Side-chain swaps in a minibinder against a RelE/ParE family toxin

The target is a type II toxin-antitoxin system RelE/ParE family toxin from Thermodesulfobacteriota.

Target sequence: MKKVIFYETMAGKSPVEDFLDSLSSKQAQKAAWVFCLIEELQIVPTKYLKKLVDTDDIWEVRIDFANDIFRFLGFFDGAELIILNHSCPKTILQ

Starting binder: MSAEELLAEMIEAIKSGDYGKNQIYFKKLLEIFKKDPELKEKFIKKAEDYLETVDDGEFKEMVEAQLEILKQN

The two are predicted to dock like this:
């Protein structure tokens, strides 16, 4: 089974947790809910998790809430998906 | 807590937008469904019927995602 891990710096800070703490309660709840879906699904729909082409096996976690778009970048270490940081993607298919 | 009680609470949580409550009870329901596949199929049917009544949006996404989990397990 997959496990989602938020990267922590040597100072014990997690960029992902800091970003999630900046969100509204409902936004943060949706994000946590999506991370749990990723852990539960054997095959995760690309609407939530997508391997980025032409990268060194970087994966993107994709979370939409109302009109807000949240993206996180990470990589797999075995069965662990290590989430490094959020990103501010621009929607190419607008 | 019985599967019927969990299902009722999950449906109410979806309607109220309580993601945390929905998630907690859904995980408990998954453990019950491992032991009772016929009950899982009844839940799937109820969720599909519920989807026909839901306007597009965040709540429909929640139901669809949880159905996907059930279908993959």
């Amino acid at each position: 089974m997959k496990k989602v891990i938020f990267y922590e710096t040597m100072a014990g800070k997690s960029p992902v947790e800091d970003f999630l703490d900046s969100l509204s309660s409902k936004q943060a709840q949706k994000a946590a809910w999506v991370f749990c879906l990723i852990e539960e699904l054997q095959i995760v729909p690309t609407k939530y998790l997508k391997k980025l082409v032409d990268t060194d096996d970087i994966w993107e976690v994709r979370i939409d809430f109302a009109n807000d778009i949240f993206r996180f970048l990470g990589f797999f270490d075995g069965a662990e998906l290590i989430i490094l940081n959020h990103s501010c993607p621009k929607t190419i298919l607008q | 807590m019985s599967a019927e009680e969990l299902l009722a609470e999950m449906i109410e949580a979806i309607k109220s937008g309580d993601y945390g409550k929905n998630q907690i009870y859904f995980k408990k329901l998954l453990e019950i469904f491992k032991k009772d596949p016929e009950l899982k199929e009844k839940f799937i049917k109820k969720a599909e019927d519920y989807l026909e009544t839901v306007d597009d949006g965040e709540f429909k996404e929640m139901v669809e995602a949880q159905l996907e989990i059930l279908k993959q397990n």

All structures and binding effects described here are computed predictions, not measurements.

Trial 1. In binder helix 4, Glu58 and Glu61 form salt bridges with target Lys30 and touch its Phe65 and Tyr48, respectively. Does swapping Glu58 to Ile and Glu61 to Tyr enhance affinity over the starting design? Prediction: No, it is greatly diminished. No reliable binding pose emerges, plausibly because Lys30 loses its acidic partners.

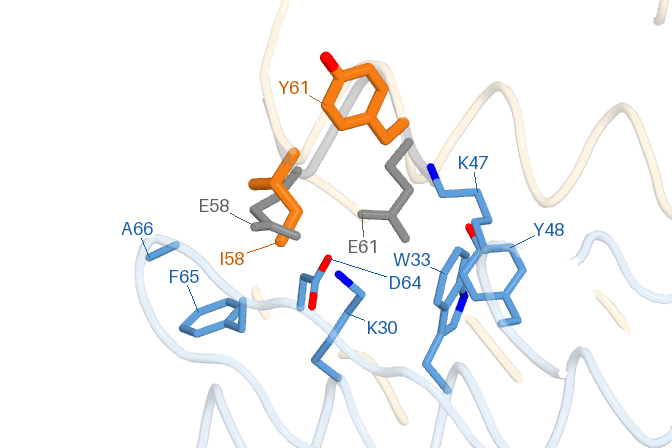
Glu58 to Ile and Glu61 to Tyr, overlaid on the earlier pose near target Lys30, Tyr48 and Phe65, with old side chains gray, new ones orange and target residues blue. These views use one predicted model apiece and draw its polar contacts as dashes; some don't hold up in repeat predictions, and the text doesn't count them.

Trial 2. Tyr19, in binder helix 2, rests against target Gln29, Lys30 and Phe65. Can the Tyr19 to His variant out-bind the starting design? Prediction: No, it falls short. Its placement is uncertain; perhaps the smaller ring alone covers this patch too poorly.

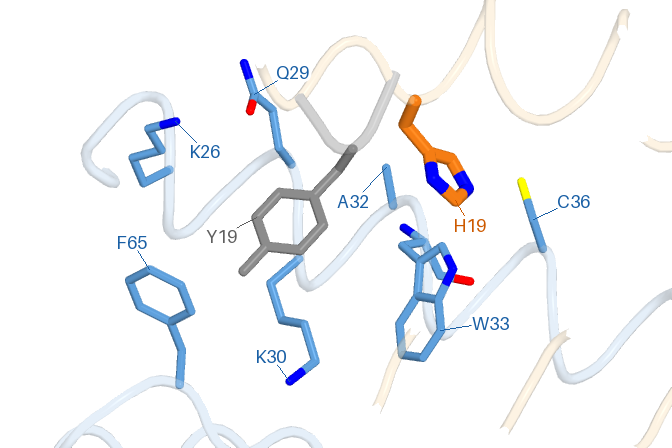
Tyr19 to His, near target Gln29, Lys30 and Phe65.

Trial 3. Gln23, a turn beyond binder Tyr19, lies against target Trp33 and Cys36. After Tyr19 to His together with Gln23 to Met, how well does this binder bind? Prediction: Probably better than before, making this the working design. His19 touches target Gln29 and Trp33, with a backbone hydrogen bond to Gln29, and binder Gln66 gains a hydrogen bond to Trp33. Since His19 alone loses ground, Met23 makes the difference, presumably by offering Trp33 and Cys36 a greasier surface.

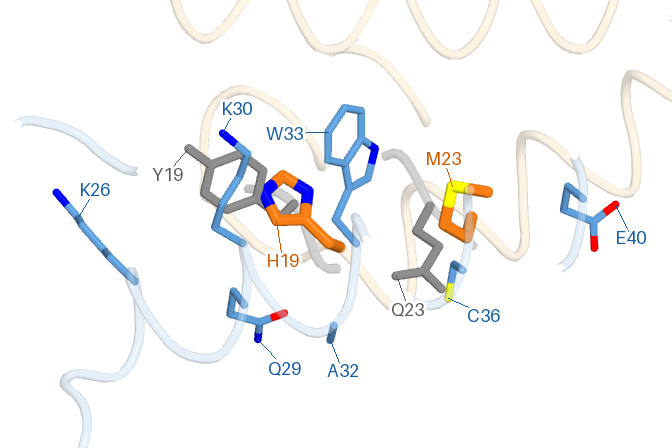
Tyr19 to His and Gln23 to Met, near target Gln29, Trp33 and Cys36.

Trial 4. His19 and helix 4's Gln66 both meet target Trp33. Will His19 to Gln and Gln66 to Leu let the binder engage the target more strongly? Prediction: No, far less strongly. The model finds no dependable pose. Losing either the ring or Gln66's hydrogen bond could be responsible.

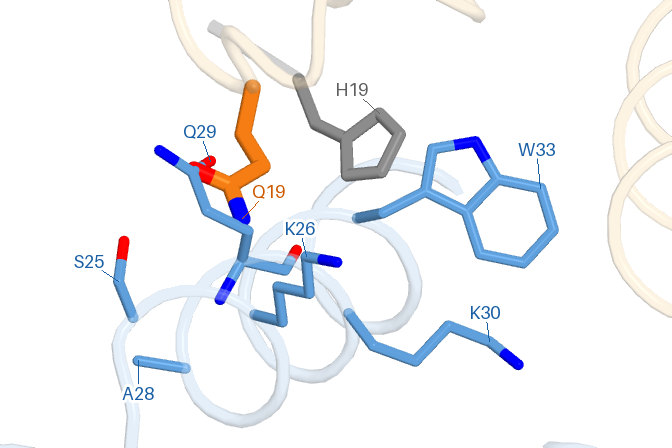
His19 to Gln, overlaid on the earlier pose near target Gln29 and Trp33.

Trial 5. Ile69, in binder helix 4, sits against target Glu40 and Leu41. What happens to affinity when Ile69 to Val is introduced? Prediction: Affinity rises, and the working design takes Val69. Valine keeps the same partners, while binder Gln72 gains a backbone hydrogen bond to target Gln42. The shorter side chain may let the helix settle closer.

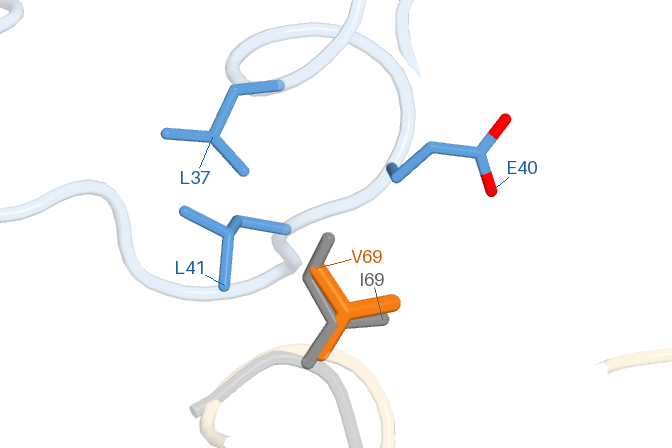
Ile69 to Val, near target Leu37, Glu40 and Leu41.

Trial 6. Ala13, in binder helix 1, has no lasting target contact. Does the Ala13 to Gly variant show enhanced affinity over the working design? Prediction: No, sharply diminished. Gly13 also stays clear of the target, but binder Met23 loses target Trp33 and binder Ala65 loses target Leu37. Glycine may loosen a helix that supports the binding face.

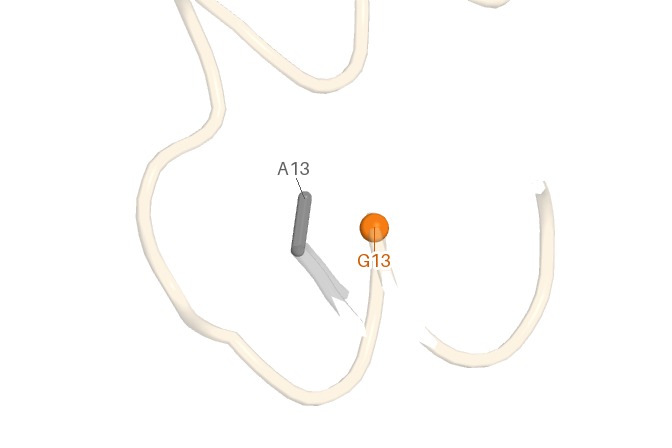
Ala13 to Gly, with the old binder overlaid on the new pose and no target residue nearby.

Trial 7. Binder Gly17, in a loop, grazes target Gln29, to which helix 2's Gly20 makes a backbone hydrogen bond. Can Gly17 to Lys with Gly20 to Asp out-bind the working design? Prediction: No, it ties, and neither swap is kept. Lys17 makes a backbone hydrogen bond to target Lys26 and Asp20 leans on Gln29, but losses elsewhere, including binder His19's contact with target Trp33, may offset this.

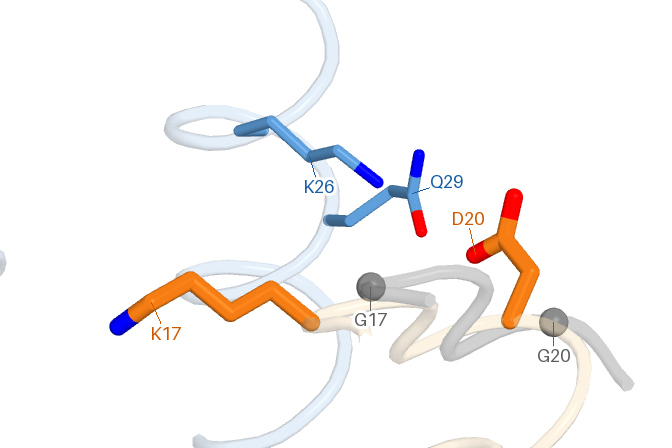
Gly17 to Lys and Gly20 to Asp, near target Lys26 and Gln29.

Trial 8. Binder Glu68, in helix 4, touches target Leu41; Lys21 (helix 2) and Pro37 (helix 3) have no steady target partners. After Lys21 to Leu, Pro37 to Asp and Glu68 to Leu, how well does this binder bind? Prediction: Probably better than before, so all three join the working design. Only Leu68 reaches the target, covering Leu41 and Pro45. Leucine plausibly suits that nonpolar patch better than a charge, though no trial separates these swaps.

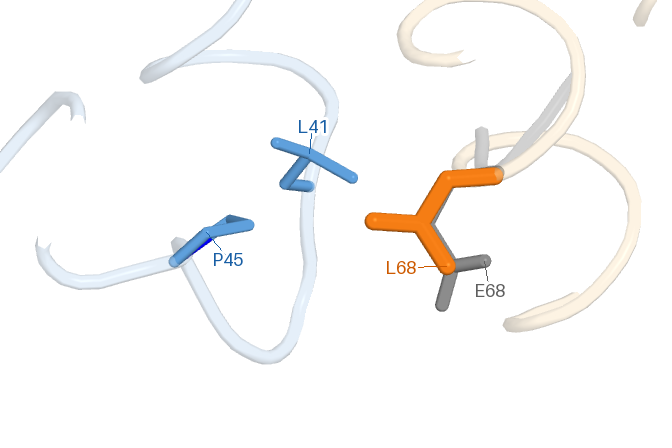
Glu68 to Leu, near target Leu41 and Pro45.

Trial 9. Asn22, in binder helix 2, brushes target Trp33, while Leu68 covers target Leu41 and Pro45. Will Asn22 to His and Leu68 to Phe let the binder engage more strongly? Prediction: No, much less strongly. No convincing complex forms in the model. Either larger side chain might crowd the interface.

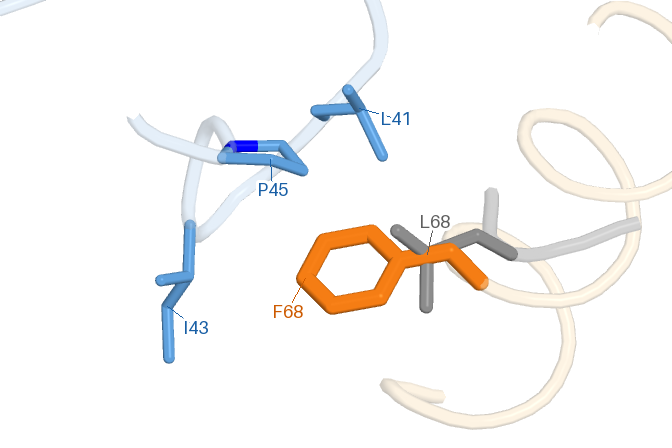
Leu68 to Phe, overlaid on the earlier pose near target Leu41, Ile43 and Pro45.

Trial 10. Glu41, in binder helix 3, makes no regular contact with the target. What happens to affinity when Glu41 to Gln is introduced? Prediction: Affinity holds steady, and the working design is unchanged. Gln41 likewise stays off the interface, so this charge seems dispensable.

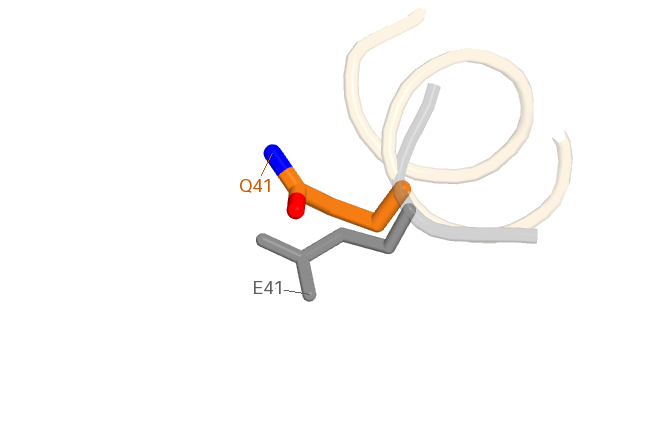
Glu41 to Gln, with no target residue close enough to draw.

Trial 11. Leu7, in binder helix 1, lies away from the target, and Gly20 now only skims target Gln29. Does Leu7 to Ser with Gly20 to Asp enhance affinity? Prediction: No, it is greatly diminished. Neither new residue holds the target, and helix 4 loses contacts with target Tyr48 and Trp33. Asp20 is tolerated in trial 7, so suspicion falls on Ser7, which may weaken the binder's core.

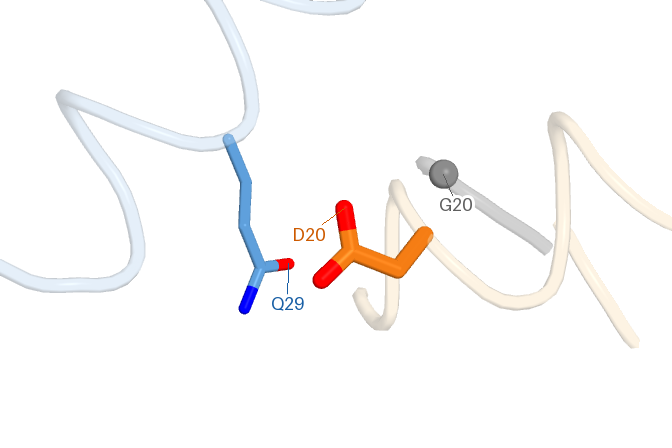
Gly20 to Asp, near target Gln29.

Trial 12. Binder Asp18, in a loop, grazes target Gln29; Glu61 pairs with target Lys30 and hydrogen-bonds to target Tyr48. Can Asp18 to Glu with Glu61 to Lys out-bind the working design? Prediction: No, it falls far short. The pose becomes unreliable. Repulsion between Lys61 and Lys30 is a likely cause, though Glu18 may contribute.

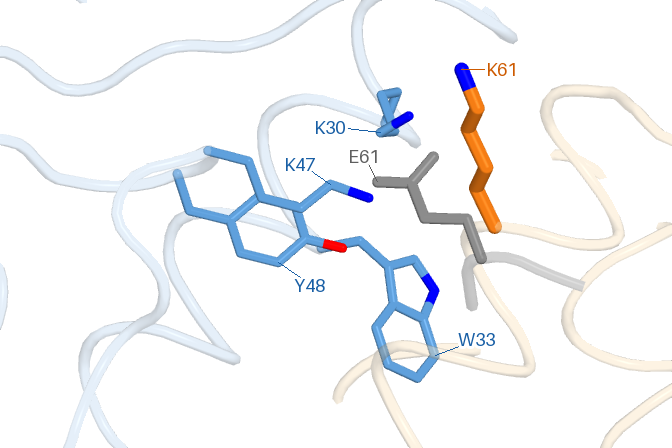
Glu61 to Lys, near target Lys30 and Tyr48.

Trial 13. Binder Gly20 skims target Gln29, while Lys46 (helix 3) and Val63 (helix 4) have no steady target contact. After Gly20 to Asp, Lys46 to Thr and Val63 to Thr, how well does this binder bind? Prediction: Probably about as well as before, and none is kept. Asp20 rests on Gln29, and the threonines stay off the target. Binder Asn22 replaces Gln66 in hydrogen-bonding to target Trp33, one of several shifts that may cancel out.

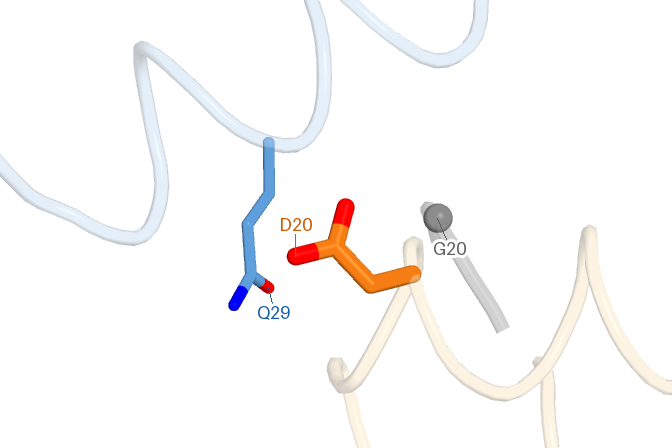
Gly20 to Asp, beside target Gln29.

Trial 14. Binder Glu61 holds target Lys30 by charge and target Tyr48 by hydrogen bonding and packing. Will Glu61 to Gln let the binder engage more strongly? Prediction: No, far less strongly. Gln61 leaves both and lies against target Phe65 instead. Glutamine is nearly the same size, so the negative charge appears essential, consistent with trials 1 and 12.

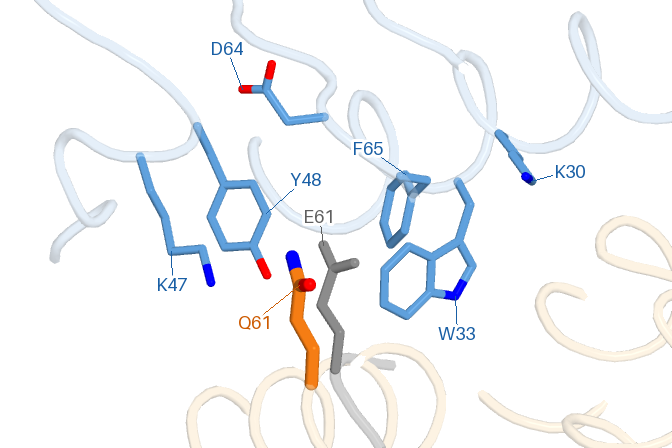
Glu61 to Gln, near target Lys30, Tyr48 and Phe65.

Trial 15. Binder His19 touches target Gln29 and Trp33, Gln66 hydrogen-bonds to Trp33, and Gln72, ending helix 4, bonds to the backbone of target Gln42 and Ile43. What happens to affinity with His19 to Phe, Gln66 to Glu and Gln72 to Asp? Prediction: Affinity falls steeply. Phe19 adds target Lys30 and Phe65 to its contacts, but Glu66 scarcely reaches Trp33 and Asp72 loses Ile43. The lost hydrogen bonds may outweigh the extra packing, although no single swap can be blamed.

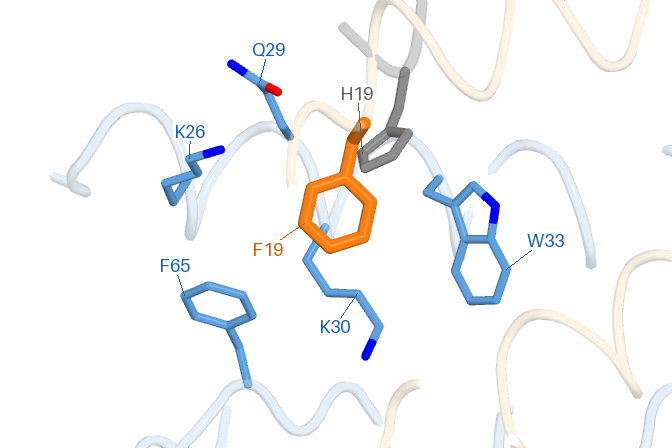
His19 to Phe, near target Gln29, Lys30, Trp33 and Phe65.

Trial 16. Binder Glu58 forms a salt bridge with target Lys30 and rests on target Phe65. Does the Glu58 to Lys variant show enhanced affinity? Prediction: No, sharply diminished. Lys58 merely brushes target Phe65 and Ala66, and binder Glu61 loses target Tyr48. Like charges probably push this end of helix 4 out of place.

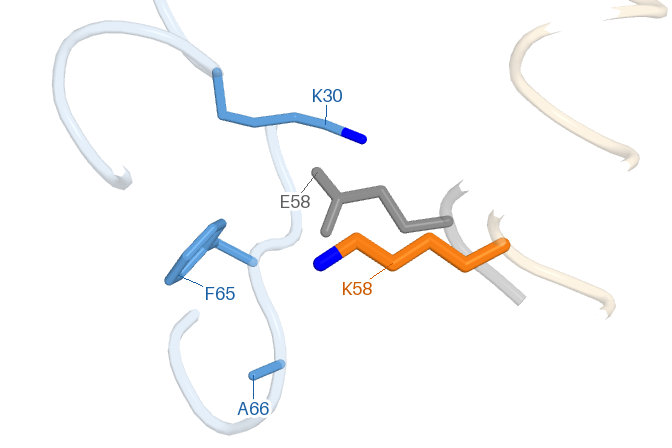
Glu58 to Lys, near target Lys30, Phe65 and Ala66.

Trial 17. Neither binder Asp55, in a loop, nor Leu70, in helix 4, steadily touches the target. Can Asp55 to Thr with Leu70 to Ala out-bind the working design? Prediction: No, it ties, and is set aside. Both positions remain off the interface, which probably explains the tolerance.

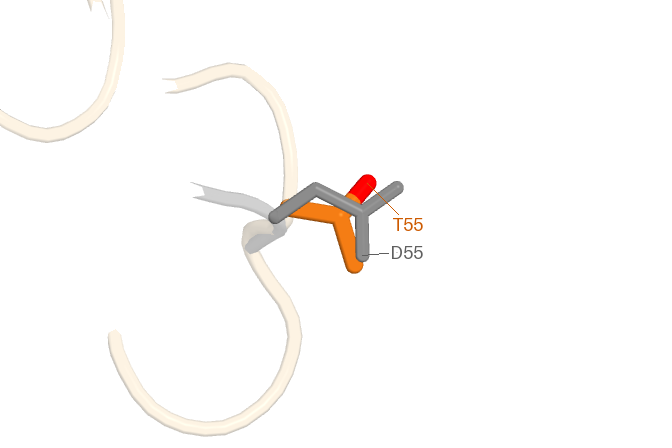
Asp55 to Thr, with no target residue in range.

Trial 18. Binder Asp18 grazes target Gln29; in helix 2, Met23 covers target Trp33 and Cys36, and Lys27 forms a salt bridge with target Glu40. After Asp18 to Glu, Met23 to Lys and Lys27 to Arg, how well does this binder bind? Prediction: Probably far less well than before. Glu18 still grazes Gln29, Lys23 only brushes Cys36, and Arg27 loses Glu40. A charge at 23 likely suits that nonpolar patch poorly, but the other swaps may share responsibility.

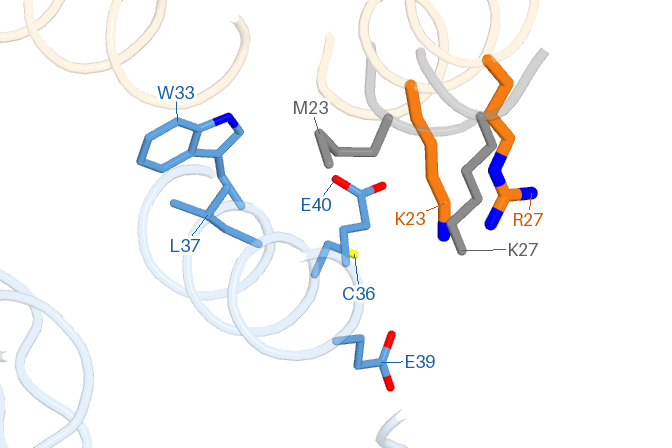
Met23 to Lys and Lys27 to Arg, near target Trp33, Cys36 and Glu40.

The best design overall comes from trial 8 and carries Tyr19 to His, Lys21 to Leu, Gln23 to Met, Pro37 to Asp, Glu68 to Leu and Ile69 to Val. It is predicted to bind far better than the starting design, with a confidently modelled interface.

Final binder: MSAEELLAEMIEAIKSGDHGLNMIYFKKLLEIFKKDDELKEKFIKKAEDYLETVDDGEFKEMVEAQLLVLKQN

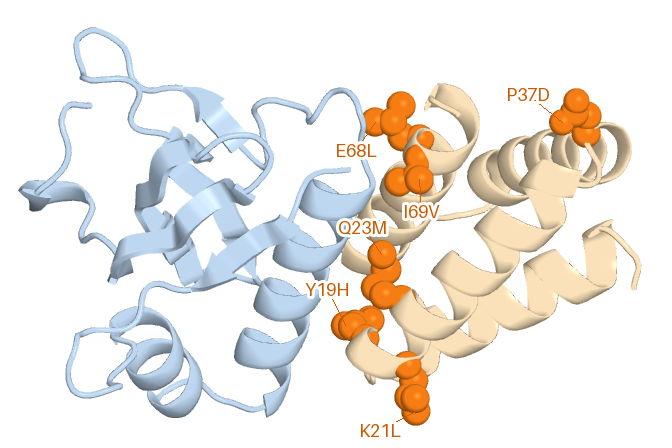
The final complex, with the target pale blue, the binder pale orange and side chains that differ from the start as orange spheres.

What does this target want from a binder? The predictions favor an interface carried by helices 2 and 4, with glutamates at binder positions 58 and 61 facing target Lys30, the latter also holding target Tyr48. Around target Trp33, they favor Met23 paired with His19, alongside the retained Met62, small Ala65 and hydrogen-bonding Gln66. Near target Leu41, modest nonpolar side chains, Leu68 and Val69, fare best. Binder Lys27 supplies a positive partner for target Glu40, and Gln72 reaches the backbone of target Gln42 and Ile43.

The predictions argue against neutralizing position 61, reversing the charge at 58 or placing glycine at 13. With less certainty, because these swaps come in combinations, they also disfavor a charge at 23, an aromatic ring at 68, replacing Gln66 or Gln72, and a small polar residue at 7.